Mutating a nanobody against a Synergistota nucleoside phosphorylase

The most distinctive residue of this site was a tryptophan on one of the target's strands, offering both a broad ring to pack against and a nitrogen to donate a hydrogen bond. The target was the pyrimidine/purine nucleoside phosphorylase from Synergistota, and the binder was a nanobody. All the structures and binding effects here came from a prediction model, with nothing measured at the bench.

Target: MNVIKNVDIAVNANVYNDGKVTSRTFWTKEGMKKTIGILLPGRYSFSTDGEEKVEITSGFIEVKIHPSCSWVRYGEGEFYVLPASTSFELQCKEIVEYVCSYSNN

Starting nanobody: DVQLVESGGGLVQAGGSLRLSCAASGFTFSDWYMYWGRQAPGKGREWVSGINLDGSRTAYASSVKGRFTISRDNAKNTLYLQMNNLKPEDTALYYCARDGDPKNPFSNSYYWGQGTQVTVSS

This is the structural model for those sequences.
């Protein structure tokens, strides 16, 4: 079981897409803000502000990052990077869990 | 409206000290993580330090650890940065920040103040 130790964690979750996507904000001992989240099966469209790294902790997800037309598949232990100010699509046939790290300084 | 107003910047010789303040209004200050950032001329904005709600947890960039101390006074809605042993490379516009409101699971934005200039001469 993977454990992130010594964090502050927000008591209330962030809820999006009618509950199909949820996340919880936490801060590491080093002061880094992250979110840990769940996507239910579905297809989603989002955009970024700054650059982000998304690490998949459970399940398989397909990602299409504009301007690419190609879907790329990621599973447990893999990650992808979302460029700043970028649109992208996600799709998954199962529950996907992830940790998102933010690097927009 | 979220407002963050920094003060306390100025010109100081290398090895000197300054104390920055950030007055916060328009939100419940004690409910939020707060940060200091800086931007040197011609460079991107850099995270400097962060502090949790009650000040029991603080964090620093490696370049300032041991020299800078972040603190907060929740009764006065004020964030502080004590800067000691200043170096020319610390020259930058310094601003305080609060997390922005999330719009989707992958958005990340901040409310920033206007900044206060710190100039360290050799």
């Amino acid at each position: 079981m993977n454990v992130i130790k010594n964090v502050d964690i927000a008591v209330n979750a962030n809820v999006y897409n009618d509950g199909k996507v949820t996340s919880r904000t936490f801060w590491t001992k080093e002061g880094m803000k992250k979110t840990i989240g769940i996507l239910l099966p579905g297809r989603y469209s989002f955009s970024t502000d700054g650059e982000e790294k998304v690490e998949i902790t459970s399940g398989f997800i397909e990602v299409k990052i504009h301007p690419s037309c190609s879907w790329v598949r990621y599973g447990e232990g893999e990650f992808y990077v979302l460029p700043a100010s970028t649109s992208f699509e996600l799709q998954c046939k199962e529950i996907v869990e992830y940790v998102c790290s933010y690097s927009n300084n | 409206d979220v407002q963050l107003v920094e003060s306390g910047g100025g010109l100081v010789q290398a090895g000197g000290s300054l104390r920055l303040s950030c007055a916060a209004s328009g939100f419940t200050f004690s409910d939020w993580y707060m940060y200091w950032g800086r931007q040197a001329p011609g460079k991107g904005r850099e995270w400097v330090s962060g502090i949790n709600l009650d000040g029991s947890r603080t964090a620093y960039a490696s370049s300032v650890k041991g020299r800078f101390t972040i603190s907060r006074d929740n009764a006065k809605n004020t964030l502080y940065l004590q800067m000691n042993n200043l170096k020319p490379e610390d020259t930058a516009l310094y601003y305080c920040a609060r997390d922005g409101d999330p719009k989707n699971p992958f958005s990340n934005s901040y409310y920033w103040g206007q900044g206060t200039q710190v100039t360290v001469s050799s």

Residues are numbered sequentially along each chain, not by an antibody scheme, and every mutation was in the binder.

Round 1 tried Y33R in CDR1, where Tyr33 hydrogen-bonded to target Asp8 and lay against both it and Trp27. Owing to this mutation, the complex was predicted to weaken sharply. The model could not place the variant reliably, so there were no new contacts to interpret.

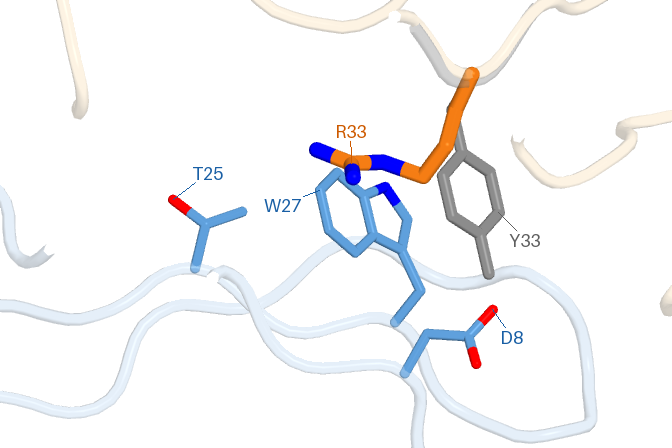
Y33R laid onto the earlier design's pose, with the old side chain gray, the new one orange, and target Asp8, Thr25 and Trp27 blue. Dashes in these pictures mark polar contacts in a single prediction; the text counts only contacts that most of the models share.

Round 2 tried K103W in CDR3, where Lys103 only grazed target Tyr16. The model expected binding to fall steeply, and it found no convincing pose. So faint a contact hardly explained the loss, though a bulky ring may have disturbed the loop.

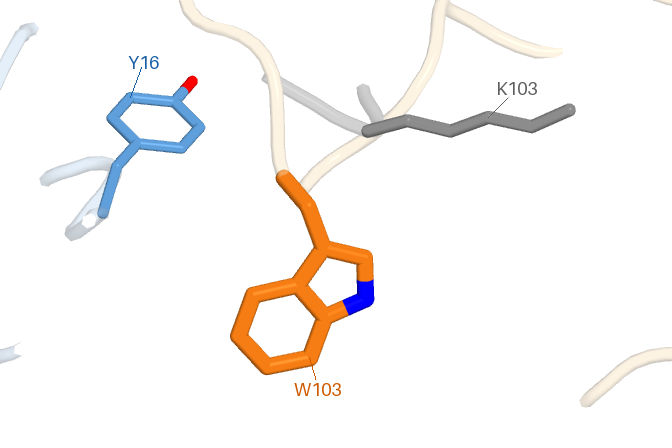
K103W beside target Tyr16.

Round 3 tried R57K in CDR2. Arg57 hydrogen-bonded to the side chain and backbone of target Asn6 and rested on Val7, Asp8 and Lys29. With lysine installed, the nanobody was predicted to be a roughly equivalent binder, and the starting design stayed. Lys57 kept the Lys29 contact and formed a salt bridge with Asp8, which perhaps offset losing the Asn6 bonds and a bond from binder Asn52 to Asp8.

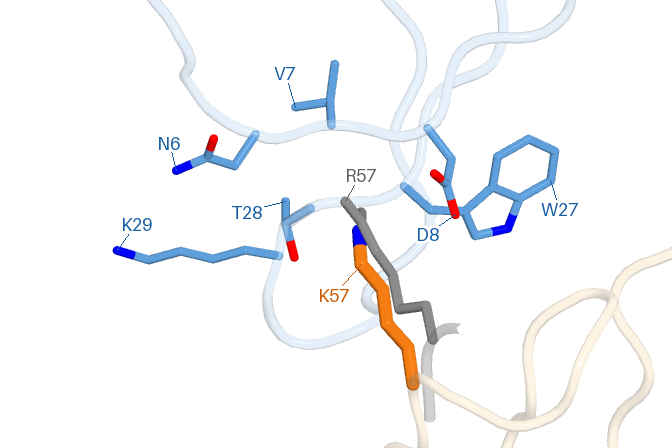
R57K with target Asn6, Val7, Asp8 and Lys29.

Round 4 tried Y110Q in CDR3, where Tyr110 brushed target Lys33. The modelled complex weakened greatly as a result, and no dependable pose emerged. The contacts did not explain this, but the ring may have been supporting the base of CDR3.

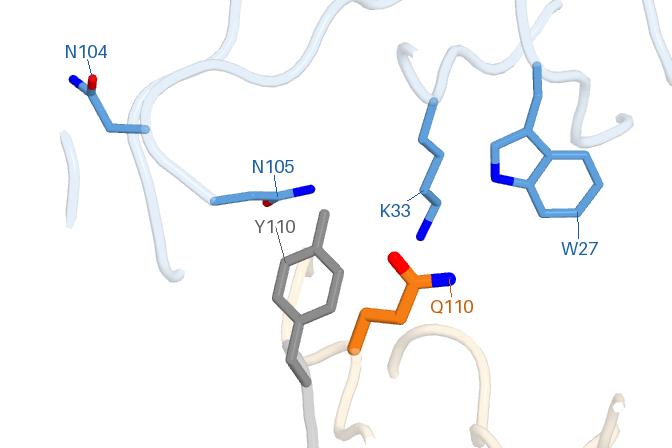
Y110Q near target Trp27, Lys33, Asn104 and Asn105.

Round 5 tried K103P, again replacing the lysine that skimmed target Tyr16. For this mutation the model expected binding to rise, and the variant became the best design so far. Pro103 also scarcely reached Tyr16, while binder Ser107 gained a hydrogen bond to target Asp49 and binder Asn108 lost its backbone bond there. Proline restricts the backbone, so together with the tryptophan result, this suggested that the position acted through loop shape.

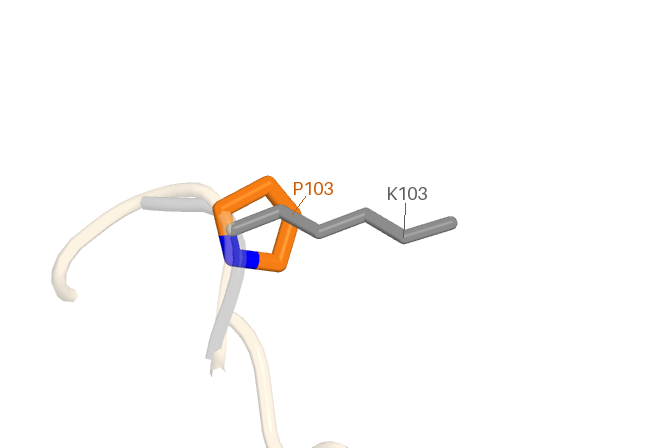
K103P in close-up, with no target residue near enough to draw.

Round 6 tried F106M in CDR3. Phe106 sat in a hydrophobic pocket formed by target Phe46, Val54, Leu82, Phe88, Leu90 and Tyr98. With methionine installed, the design was a poorer binder in the prediction and was dropped. Met106 reached all of these except Phe46, and binder Ser107 traded its bond to target Asp49 for a backbone bond to Glu52. A flexible chain probably filled this aromatic-lined pocket less well than a flat ring.

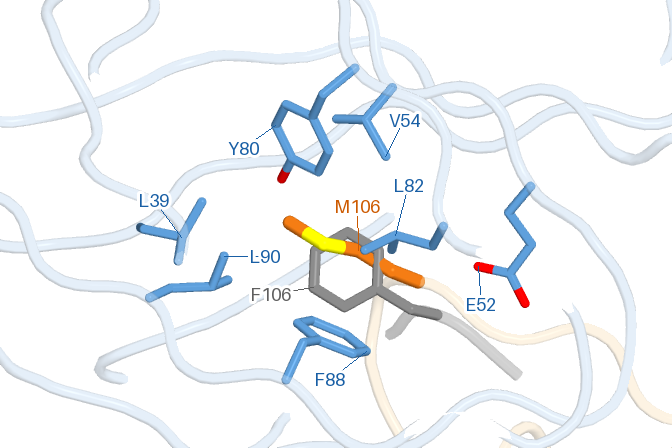
F106M among target Val54, Leu82, Phe88 and Leu90.

Round 7 repeated Y33R, now with Pro103 present and Tyr33 still engaging target Asp8 and Trp27. Owing to the arginine, the computed complex weakened, although this time it had a readable pose. Arg33 formed a salt bridge with Asp8 and touched Trp27, but binder Arg57 lost hydrogen bonds to target Asn6 and the Trp27 backbone. The new charge pair apparently could not replace tyrosine's fit, and it may have unsettled the nearby arginine.

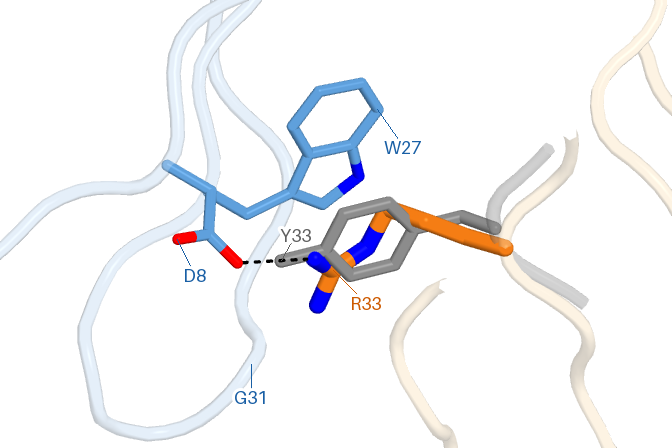
Y33R with target Asp8, Trp27 and Gly31.

Round 8 tried N108L in CDR3, where Asn108 hydrogen-bonded to target Lys33 and leaned on target Tyr102. The model expected binding to rise, and N108L was carried forward with K103P. Leu108 lay against target Tyr102 and Asn105. New hydrogen bonds joined the backbone of binder Pro102 to target Tyr16 and binder Tyr110 to target Lys33, while Ser107 let go of target Asp49. Leucine likely suited the aromatic surface, with Tyr110 taking over as the lysine's polar partner.

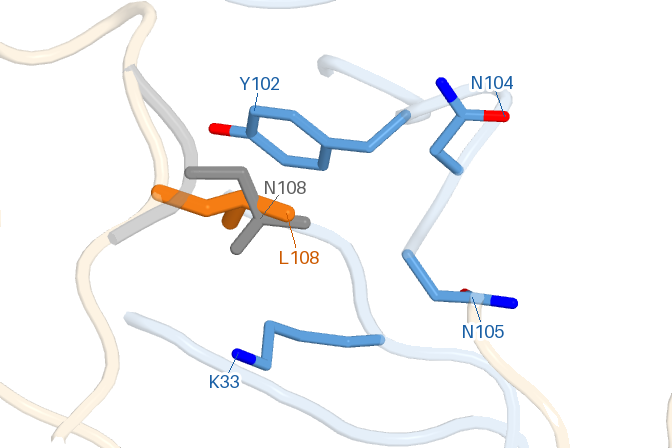
N108L with target Lys33, Tyr102, Asn104 and Asn105.

Round 9 tried F106T, replacing the ring in the target's hydrophobic pocket. With threonine installed, the nanobody was predicted to be a far inferior binder. Thr106 bonded to the backbone of target Ser47 and packed only against Glu52 and Phe88, and binder Pro102, Asn104 and Tyr110 lost hydrogen bonds to the target. A small polar residue presumably left the pocket mostly empty and loosened the whole loop.

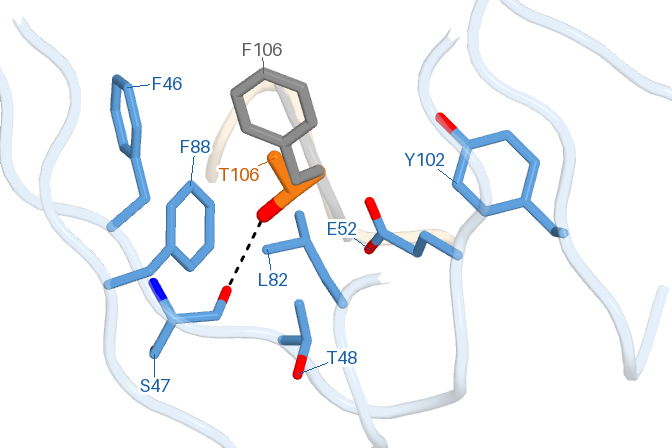
F106T with target Phe46, Ser47, Glu52 and Phe88.

Round 10 tried D101P in CDR3, where Asp101 had no lasting contact with the target. Owing to this mutation, the predicted complex strengthened, and D101P/K103P/N108L became the best design so far. Pro101 made no consistent contact either, so the interface gave no explanation. It may have helped hold the loop in its bound shape.

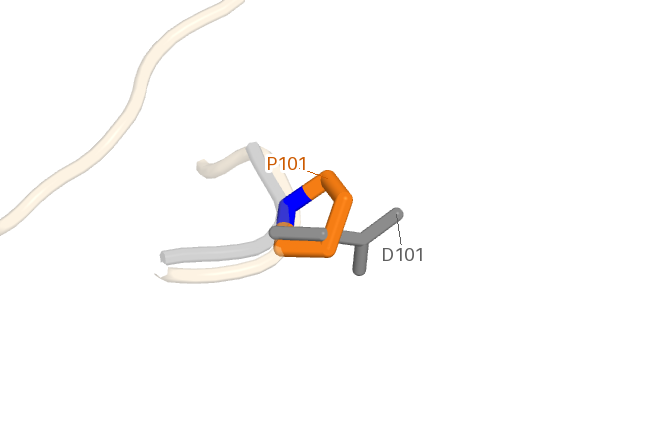
D101P in close-up, with no target residue within drawing range.

Round 11 tried Y33P, replacing the tyrosine that met target Asp8 and Trp27. Here the model expected binding to fall a long way. Pro33 touched Trp27 but not Asp8, and binder Ala59 left target Gly31, although Arg57 gained a bond to target Asn6. Proline had neither the reach nor the hydroxyl of tyrosine, and it may also have strained CDR1.

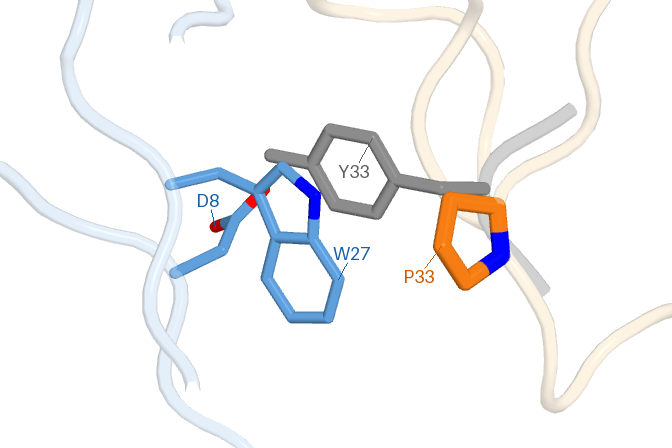
Y33P facing target Asp8 and Trp27.

Round 12 tried S107N in CDR3, where Ser107 by now hydrogen-bonded to the backbone of target Ser47. With asparagine in place, the design was modelled as a much weaker binder. Asn107 instead rested on target Thr48 and bonded to the Asp49 backbone, and binder Pro102 lost its bond to target Tyr16. The longer side chain probably nudged the loop out of position.

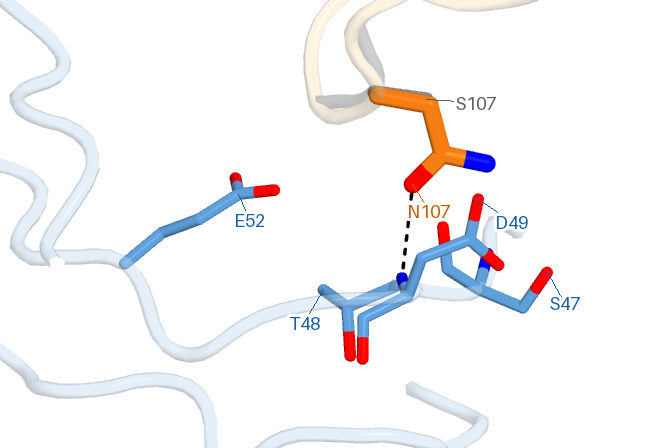
S107N alongside target Ser47, Thr48, Asp49 and Glu52.

Round 13 tried P105L in CDR3. Pro105 nestled against target Tyr16, Val21 and Phe46, and its backbone hydrogen-bonded to target Tyr102. The leucine weakened the predicted complex severely. It kept the packing partners, and binder Phe106 picked up target Cys100, but the Tyr102 bond vanished along with bonds from binder Pro102 and Asn104. Proline's backbone geometry seemed to matter beyond its hydrophobicity.

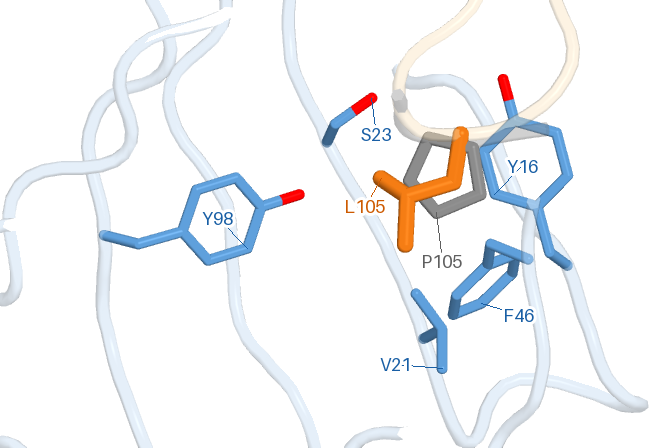
P105L with target Tyr16, Val21 and Phe46.

Round 14 tried N52I in CDR2, where Asn52 now made only glancing contact with target Asp8. For this mutation the model expected binding to drop heavily. Ile52 was just as marginal, but binder Arg57 lost its contact with target Val7 and its bonds to the Asn6 and Trp27 backbones. The damage looked indirect, with a branched nonpolar side chain perhaps displacing the arginine.

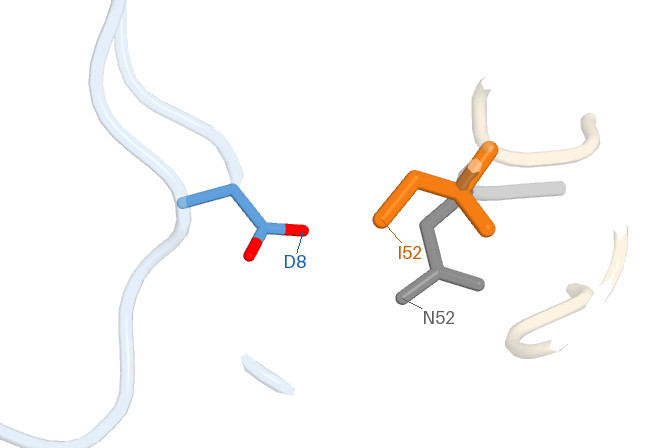
N52I near target Asp8.

Round 15 tried F106Y, with Phe106 then contacting target Phe46, Val54, Phe88, Leu90 and Tyr98. With tyrosine installed, the nanobody was predicted to be an inferior binder. Tyr106 kept all those partners and added Leu82, so lost packing did not account for it. The likelier cost was burying a hydroxyl with no hydrogen bond to the target.

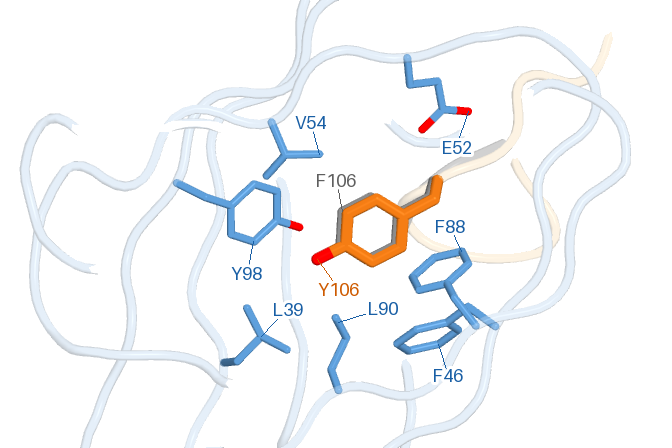
F106Y among target Phe46, Val54, Phe88, Leu90 and Tyr98.

Round 16 tried A59S in CDR2, where Ala59 sat against target Gly31. The computed complex stayed about as strong as before, and alanine was retained. Ser59 made the same contact, suggesting that either small side chain fitted.

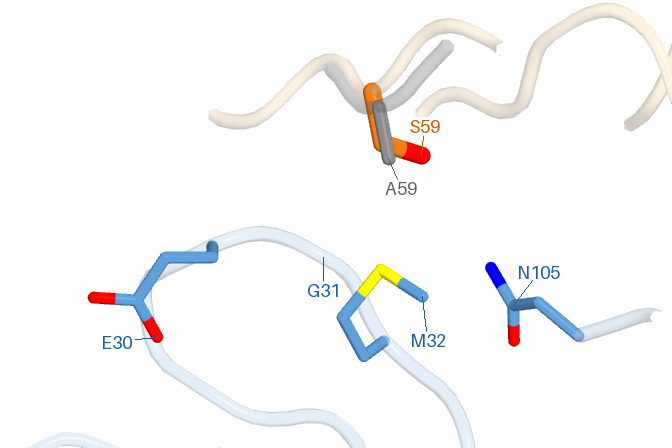
A59S with target Glu30, Gly31 and Met32.

The best design overall was D101P/K103P/N108L. It was predicted to bind far better than the starting nanobody, and its interface was modelled with confidence.

Final nanobody: DVQLVESGGGLVQAGGSLRLSCAASGFTFSDWYMYWGRQAPGKGREWVSGINLDGSRTAYASSVKGRFTISRDNAKNTLYLQMNNLKPEDTALYYCARDGPPPNPFSLSYYWGQGTQVTVSS

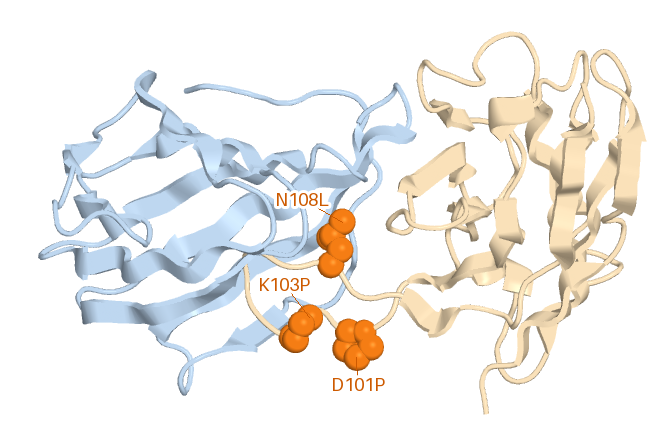
The whole final complex, with the target pale blue, the binder pale orange and the D101P/K103P/N108L side chains as orange spheres.

Against this target, the predictions favored a CDR3 that placed Phe106 in the hydrophobic pocket, where methionine and tyrosine did worse and threonine much worse. Around it they favored Pro105 against target Tyr16, Val21 and Phe46, a small Ser107 bonding to the target's Ser47 backbone, a nonpolar Leu108 on target Tyr102, and Tyr110 beside target Lys33. Prolines at binder positions 101 and 103 helped with little or no contact, probably by shaping the loop.

Around target Asp8 and Trp27, the model preferred the ring and hydroxyl of binder Tyr33 and a polar Asn52. It accepted either arginine or lysine at 57, and alanine or serine at 59. Binder Tyr35, Trp47 and Asp99 also met the target in the final complex but were never varied. The mutations to avoid, going by the predictions, were arginine or proline at 33, isoleucine at 52, tryptophan at 103, leucine at 105, asparagine at 107 and glutamine at 110. Several of those replaced residues that hardly touched the target, so light contact was a poor sign that a position was free to change.